Side-chain swaps in an antibody against an archaeal CRM domain protein

The antibody Fv studied here covers a mostly helical surface of an archaeal CRM domain-containing protein, along with neighboring strand and loop residues. The patch mixes small glycines and serines with hydrophobic and charged side chains. All structures here are computer models, and every effect on binding is predicted from them rather than measured.

Target sequence: MYHMWKNFQDKPEGFNMKSIPSRILKLSADPSMRPTVRVGKSGSTEAIIAELKDQLENRELVKVKANRGIVGNSSERGGLFTSLAIQTGSRLVFQRGNVAVFWSGK

Starting antibody: VH: QVQLQESGPGLVKPSQTLSLTCSFSGFSLSTSGYAVGWIRQPSGKGLEWLAHIIYTDIKQYNPSLKSRLTISKDTSKNQVSLKITSVTAADTAVYFCARLNLKKVGFDSWGQGTLVTVSS VL: DIQMTQSTSSLSASVGDRVTITCRASQSENYILNWYQQKPGKAVKLLIYWASKLHSGVPSRFSGSGSGTDYTLTISSLQQEDFATYFCQQVTDTPLTFGQGTKLEIK

The predicted pose of the binder on its target:
């Protein structure tokens, strides 16, 4: 979305990080992408975080699936996936139901 | 019992570098679960998130300030530091450090804040 | 950047009142949204996380709700100690942005 002219002039590093490339958004929404990390009843364990980090070192995008029944509602699913993005230093670029896609930013 | 305390210079001249230290106890950045972040509040105004650093040394910065910010940790001392270069009057604020609980994704323990004034 | 707007900067109420504070996002998403309480001279407190979950130790008179663009914090029966400034915050994407705050004052 379009920002006001003042924000353009006042920011030394560019004004906003809107800023996920459209190519990444399109790829992240591709339904043919298979999840390669699964989150079970133990949630965002150190092992899951390490696995996601490792895959993101070698891939631009990684799809994660939370197994059914481990989180109760969309807010709890959002909390789980956002925590994974923070702990891996990646960006959450797509979420639908129990799946989410993470971008390495590389 | 979780505690965080900010320390800083109080007064900084324009164009200088502002250095802040957060000393904390009751948790550690040596194991999973937490990050420490910096949030500032100009007088009578809202809160602005600046940066945070997690237990693995992964860092995130507010993009509008990223070129001027450096966050670091010393896990053995339970300290997190923030530097802000080339300060102006716009950097005058109360600076808080706060613990980010990575499961809740919320700042669940805050320091009392330290006022930093940028003035000639 | 996601802007969080608390359109009411100051709100007057009496002890015992039901109080609702609102927070609106500039874009419609399923935000991870927090509510905080700030009093002069005291540490900021987390009240609500994930839009509706009560943080441990927070009295049950506090509740949160909302989705998409509109989120609310409700205090069901206002107490003397609840006079403070309240901030929402989204933590879904960086920068982690706060609302401007709503000051709750004694009527």
């Amino acid at each position: 979305m379009y920002h006001m002219w003042k924000n353009f002039q006042d920011k030394p590093e560019g004004f906003n990080m809107k800023s996920i490339p459209s190519r990444i958004l399109k790829l992240s929404a591709d339904p043919s992408m298979r999840p390669t990390v699964r989150v079970g009843k133990s949630g965002s364990t150190e092992a899951i975080i390490a696995e996601l980090k490792d895959q993101l070192e070698n891939r631009e995008l990684v799809k994660v699936k939370a197994n059914r029944g481990i989180v109760g509602n969309s807010s709890e699913r959002g909390g789980l996936f956002t925590s994974l993005a923070i702990q891996t230093g990646s960006r959450l670029v797509f979420q639908r139901g129990n799946v989410a896609v993470f971008w390495s930013g590389k | 019992q979780v505690q965080l305390q900010e320390s800083g210079p109080g007064l900084v001249k324009p164009s200088q570098t502002l250095s802040l230290t957060c000393s904390f106890s009751g948790f550690s950045l040596s194991t999973s679960g937490y990050a420490v972040g910096w949030i500032r509040q100009p007088s009578g105004k809202g809160l602005e998130w600046l940066a945070h650093i997690i237990y693995t040394d992964i860092k995130q910065y507010n993009p509008s300030l990223k070129s001027r910010l450096t966050i670091s940790k010393d896990t053995s001392k339970n300290q997190v530091s923030l530097k802000i270069t080339s300060v102006t009057a716009a950097d005058t604020a109360v600076y808080f450090c706060a613990r980010l609980n990575l499961k809740k994704v919320g700042f669940d323990s805050w320091g009392q804040g330290t006022l930093v004034t940028v003035s000639s | 950047d996601i802007q969080m707007t608390q359109s009411t900067s100051s709100l007057s109420a009496s002890v015992g009142d039901r109080v609702t504070i609102t927070c609106r996002a500039s874009q419609s998403e399923n935000y991870i949204l927090n509510w905080y309480q700030q009093k002069p001279g005291k540490a900021v407190k987390l009240l609500i996380y994930w839009a509706s979950k009560l943080h441990s130790g927070v009295p049950s008179r506090f509740s949160g709700s909302g989705s998409g663009t509109d989120y609310t914090l409700t205090i069901s029966s206002l107490q003397q100690e609840d006079f403070a400034t309240y901030f929402c915050q989204q933590v879904t994407d960086t920068p982690l942005t706060f609302g401007q705050g709503t000051k709750l004052e004694i009527k």

Numbering is sequential along each chain, not by an antibody scheme. Each round is built on and compared with the current lead, initially the starting antibody.

In round 1, the predicted effect of heavy-chain Leu102Phe is a decrease in binding. This CDR-H3 leucine rests against target Gln87 and makes a backbone hydrogen bond to target Ser83. The ring may be too bulky here, but the variant cannot be placed reliably enough to tell.

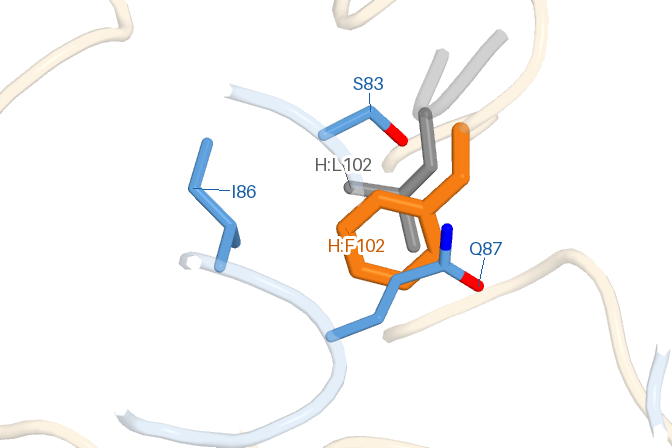
Heavy-chain Leu102Phe, with the old side chain gray, the new one orange, and target Ser83, Ile86 and Gln87 blue. Here and below, any dashes link polar atoms that lie close in one sampled model; the text counts only contacts that most of the models share.

If you make heavy-chain Ile58Asn and light-chain Lys53Tyr in round 2, predicted binding goes down. The isoleucine lies against target Lys53, Thr88 and Gly89, and the light-chain lysine forms a salt bridge with target Glu76. The new arrangement is uncertain, and losing either hydrophobic surface or charge could be responsible.

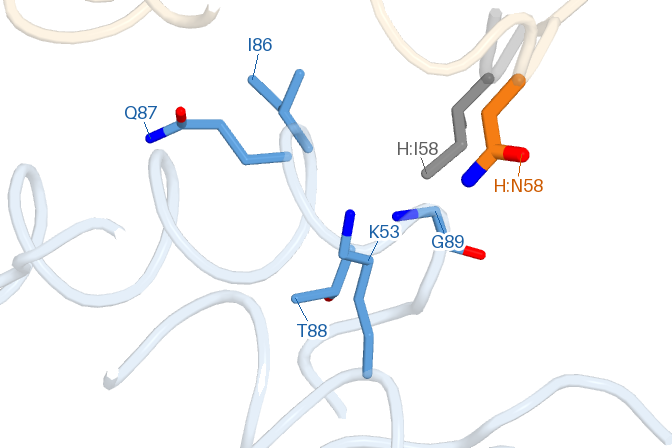
Heavy-chain Ile58Asn near target Lys53, Thr88 and Gly89.

With heavy-chain Ile54Thr in round 3, the antibody is predicted to bind about as tightly. Isoleucine contacts target Gln87, whereas the smaller threonine only grazes target Ile86. The antibody shifts and light-chain Ile32 meets target Thr82, perhaps compensating. The swap is not kept.

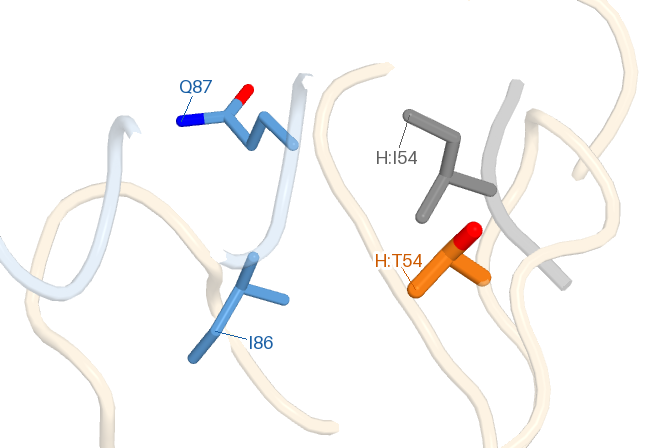
Heavy-chain Ile54Thr beside target Ile86 and Gln87.

Round 4 builds light-chain Glu29Ile, which is the stronger predicted binder and becomes the current lead. Neither residue contacts the target steadily, so the benefit seems indirect, perhaps through reshaping CDR-L1. In the shifted complex, light-chain Tyr31 gains contact with target Ser74 and Ser75, and light-chain Ile32 with target Thr82.

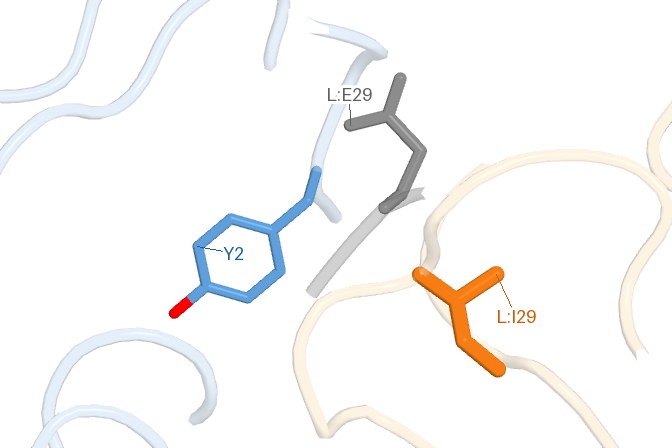
Light-chain Glu29Ile and target Tyr2, with the old antibody laid onto the new pose.

In round 5, heavy-chain Ile54Thr plus light-chain Asn30Phe gives a predicted increase in binding, and both are kept. The asparagine touches target Tyr2, while phenylalanine settles against target Leu92 and Gln95. The threonine again gives up target Gln87, and heavy-chain Tyr55 replaces heavy-chain Ser32 in hydrogen bonding to target Glu46. Since Ile54Thr alone was neutral on an earlier lead, covering the leucine with a ring is the likelier cause.

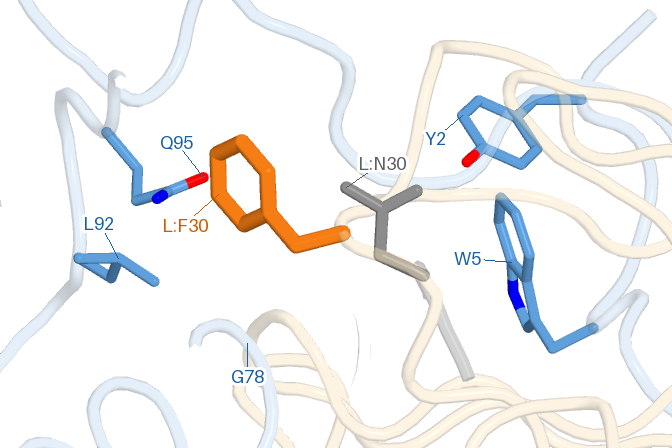
Light-chain Asn30Phe among target Tyr2, Leu92 and Gln95.

Make heavy-chain Leu102His and light-chain Thr97Gln in round 6, and computed binding goes down sharply. The leucine contacts target Gln87, while the threonine has no steady partner. That casts suspicion on the polar histidine, but there is no dependable model and the swaps are not separated.

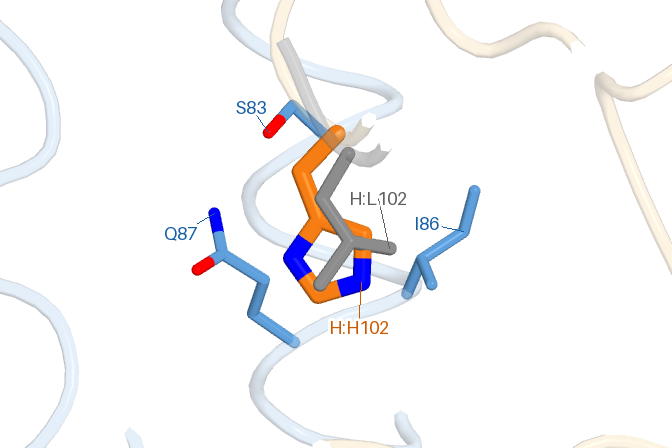
Heavy-chain Leu102His near target Ser83, Ile86 and Gln87.

With heavy-chain Ser32Arg and Thr56Ser in round 7, the antibody is expected to bind more tightly, and both join the current lead. Where serine only brushes target Glu46, the long, positive arginine lies along it, forms a salt bridge and hydrogen bonds to the backbone of target Ser44. Heavy-chain Leu100 also gains target Ile86. Heavy-chain position 56 skims target Gln87 before and after, so arginine offers the more plausible explanation.

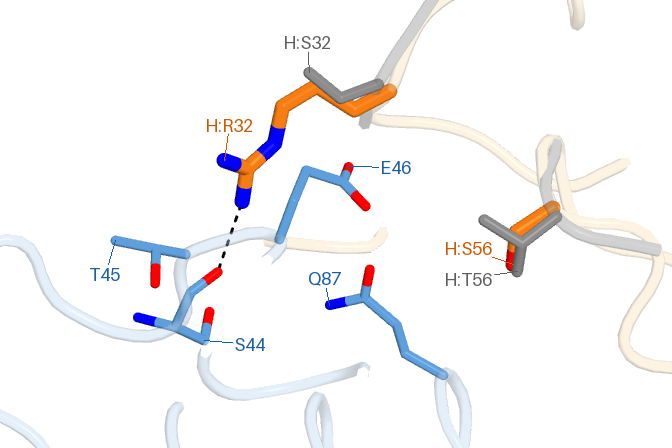
Heavy-chain Ser32Arg and Thr56Ser with target Ser44, Glu46 and Gln87.

Round 8 builds heavy-chain Leu102Phe on this lead, producing a far weaker predicted binder. The ring touches target Ile86 and Gln87, and the backbone bond survives. However, the antibody shifts, parting heavy-chain His52 from target Ile86 and heavy-chain Tyr55 from target Glu46. Extra bulk seems to cost more than the new contacts repay.

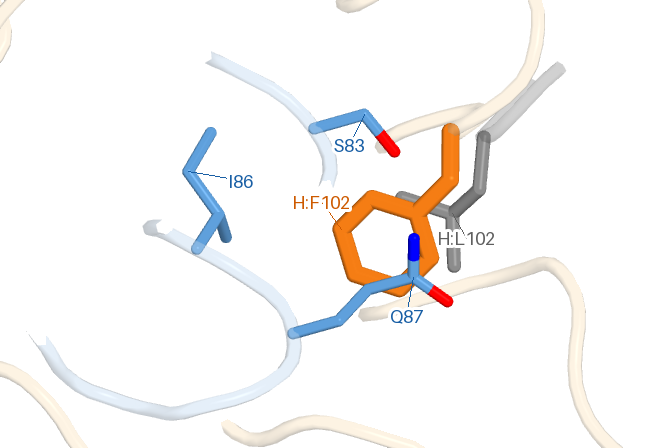
Heavy-chain Leu102Phe beside target Ser83, Ile86 and Gln87.

For heavy-chain Arg32Ser with light-chain Asp93Ser in round 9, the predicted change in binding is a decrease. The heavy-chain serine still hydrogen bonds to target Glu46, but the salt bridges to target Glu46 and Arg91 both disappear. Either loss could matter.

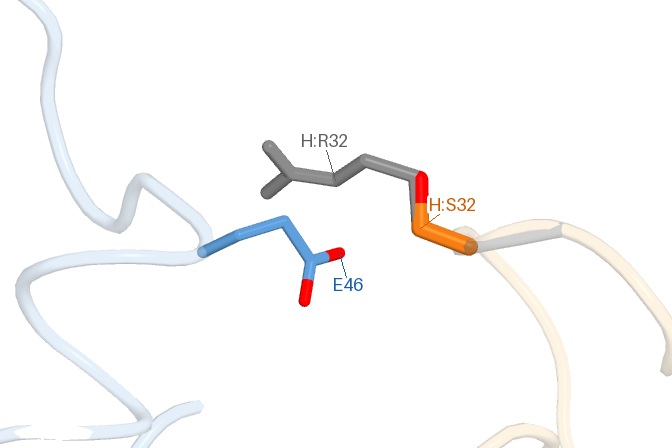
Heavy-chain Arg32Ser and target Glu46, with the old antibody laid onto the new pose.

If you make heavy-chain Leu102Gly and light-chain Ile32Thr in round 10, predicted binding falls steeply. Glycine keeps the backbone bond to target Ser83 but has no side chain for target Gln87, which also loses its hydrogen bond with heavy-chain Tyr55. Threonine retains target Gly78 and Thr82 but loses Gly79. Both swaps remove nonpolar surface, probably loosening the fit along the helix.

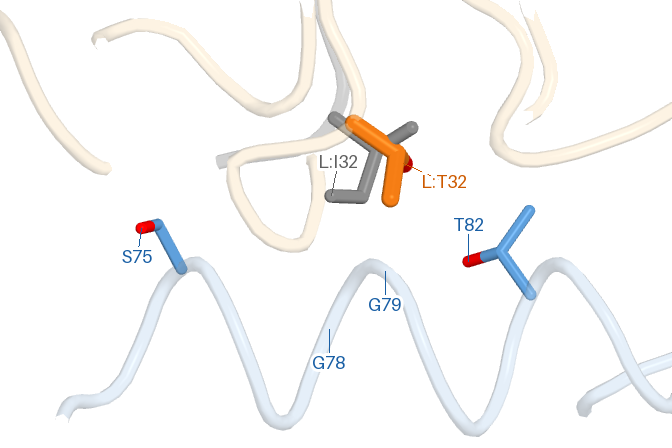
Light-chain Ile32Thr near target Gly78, Gly79 and Thr82.

With light-chain Val91Trp and Asp93Glu in round 11, the modelled antibody binds less tightly. Tryptophan presses against target Thr82 and Ile86, which valine hardly reaches. Glutamate, though still negative, loses the aspartate's salt bridge to target Arg91, suggesting that length matters as well as charge.

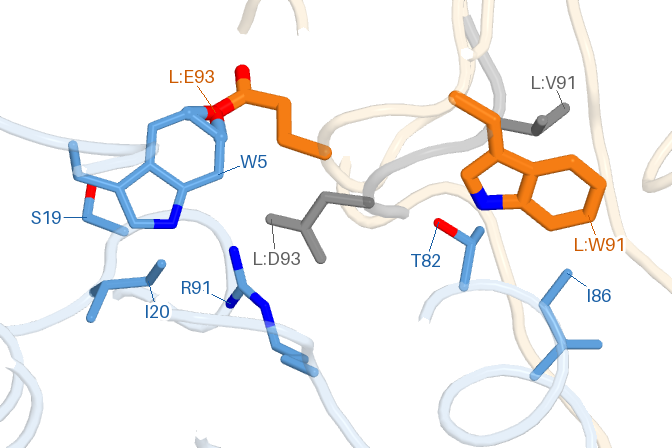
Light-chain Asp93Glu and Val91Trp with target Thr82, Ile86 and Arg91.

The round 12 variant, carrying heavy-chain Arg32His and light-chain Lys53Tyr, is the weaker predicted binder. Histidine hydrogen bonds to target Glu46 but lacks the salt bridge and the bond to target Ser44. Tyrosine hydrogen bonds to target Asn73 and Glu76, replacing a lysine that now scarcely reaches Glu76. These gains apparently cannot offset losing the arginine and some CDR-H2 packing.

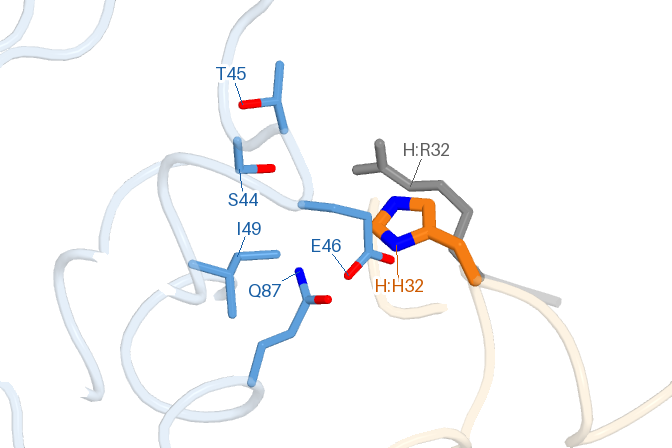
Heavy-chain Arg32His near target Ser44, Thr45 and Glu46.

In round 13, heavy-chain Leu102His with light-chain Ile32Tyr gives a large predicted decrease in binding. The original residues fit against one target helix, at Gln87 and at Gly78, Gly79 and Thr82 respectively. Rings may suit these close contacts poorly, but the variant's placement is too uncertain to show why.

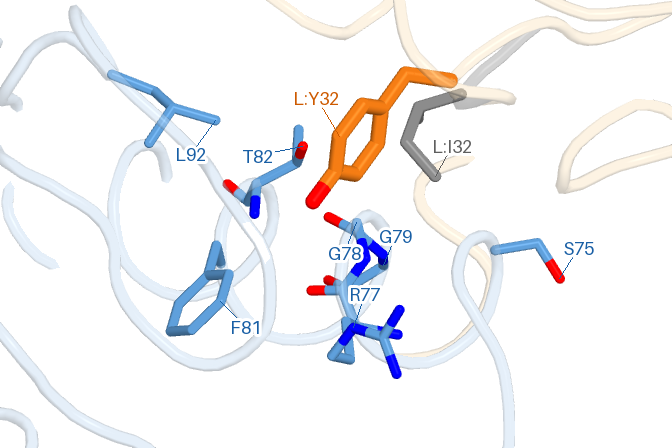
Light-chain Ile32Tyr near target Gly78, Gly79 and Thr82, with the variant laid onto the earlier design's pose.

Make heavy-chain Ser56Leu in round 14, and expected binding goes down. Serine only grazes target Gln87, and leucine adds just a glancing touch on target Ile49. The antibody moves, separating heavy-chain Tyr55 from target Glu46 and heavy-chain Ile58 from target Gln87. The larger side chain seems to unsettle its neighbors.

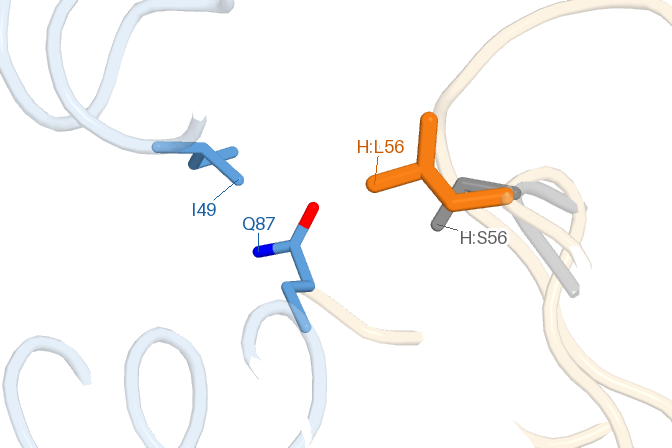
Heavy-chain Ser56Leu beside target Ile49 and Gln87.

With heavy-chain Arg32Leu and light-chain Phe30Tyr in round 15, the antibody is predicted to bind less tightly. Tyrosine preserves the ring's contacts with target Leu92 and Gln95. Leucine touches target Glu46 but makes none of arginine's polar bonds, and heavy-chain Tyr55 also loses that glutamate. The trouble probably lies there.

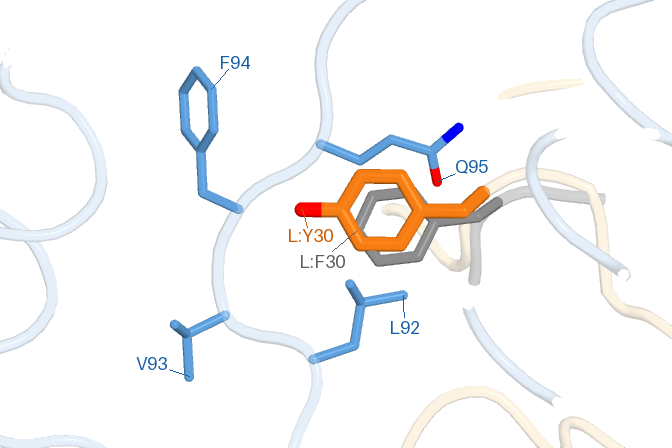
Light-chain Phe30Tyr beside target Leu92 and Gln95.

Round 16 builds heavy-chain Ile58Leu with light-chain Phe30Ser, yielding a weaker predicted binder. Leucine keeps target Gln87 and Thr88 while trading target Lys53 for Gly89. The small serine leaves target Leu92 and hardly reaches Gln95. Losing the ring is a plausible cause, although heavy-chain contacts also rearrange.

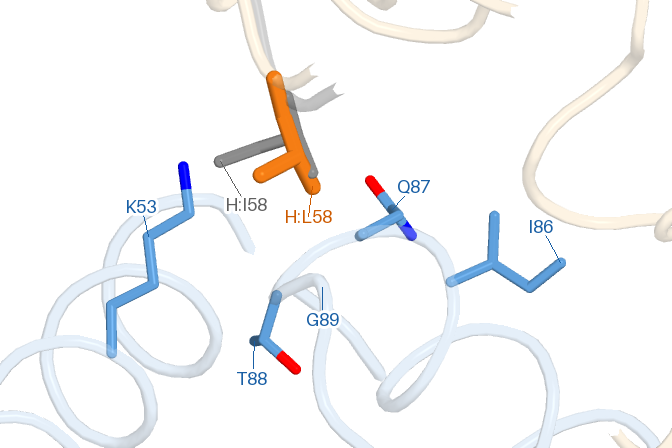
Heavy-chain Ile58Leu among target Lys53, Gln87, Thr88 and Gly89.

For heavy-chain Gln60Leu with light-chain Phe30Gly in round 17, the prediction is a large decrease in binding. Leucine loses the glutamine's contact with target Gly89, and glycine gives up target Leu92 and Gln95. Heavy-chain packing on target Ile86 and Gln87 also thins, so the damage appears widespread.

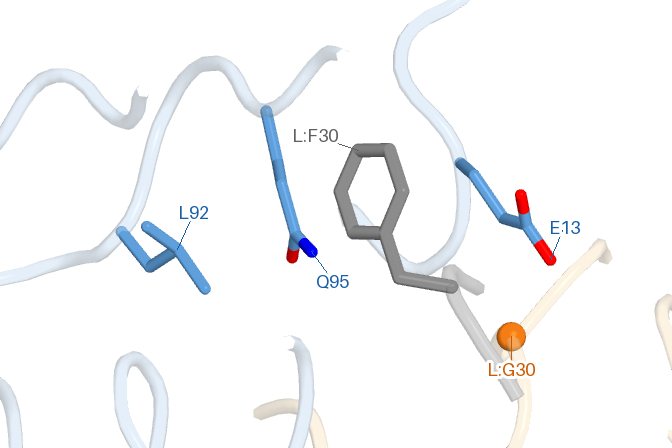
Light-chain Phe30Gly with target Glu13, Leu92 and Gln95.

The best design overall is the round 7 lead, carrying heavy-chain Ser32Arg, Ile54Thr and Thr56Ser with light-chain Glu29Ile and Asn30Phe. It is predicted to bind far better than the start, and its interface is modelled with confidence.

Final antibody: VH: QVQLQESGPGLVKPSQTLSLTCSFSGFSLSTRGYAVGWIRQPSGKGLEWLAHITYSDIKQYNPSLKSRLTISKDTSKNQVSLKITSVTAADTAVYFCARLNLKKVGFDSWGQGTLVTVSS VL: DIQMTQSTSSLSASVGDRVTITCRASQSIFYILNWYQQKPGKAVKLLIYWASKLHSGVPSRFSGSGSGTDYTLTISSLQQEDFATYFCQQVTDTPLTFGQGTKLEIK

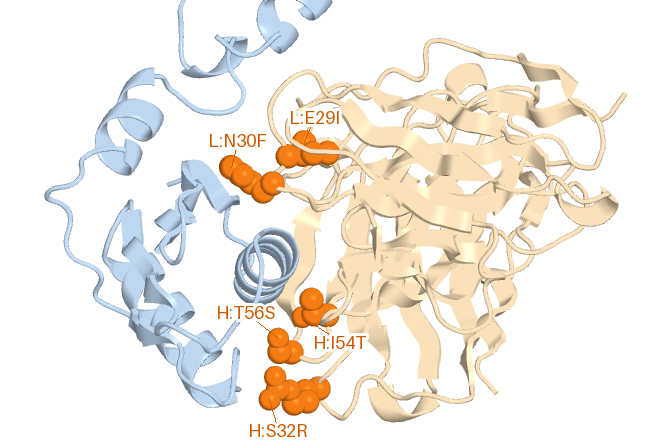
The final complex, with the target pale blue, the antibody pale orange and side chains that differ from the start as orange spheres.

The predictions favor medium-sized hydrophobic side chains along the target helix from Gly78 to Gln87, supplied by heavy-chain Leu100, Leu102 and Val105 and light-chain Ile32. They also favor an aromatic ring at light-chain position 30 over target Leu92, and isoleucine over glutamate at light-chain position 29. Complementary polar groups flank the helix: heavy-chain Arg32 and Tyr55 engage target Glu46, and light-chain Asp93 pairs with target Arg91.

Above all, the predictions argue against replacing heavy-chain Leu102 with a ring or glycine. They also disfavor bulk at heavy-chain position 56, small residues at light-chain position 30, and swaps that break either salt bridge. Many of these preferences rest on paired swaps, so each residue's share remains an inference.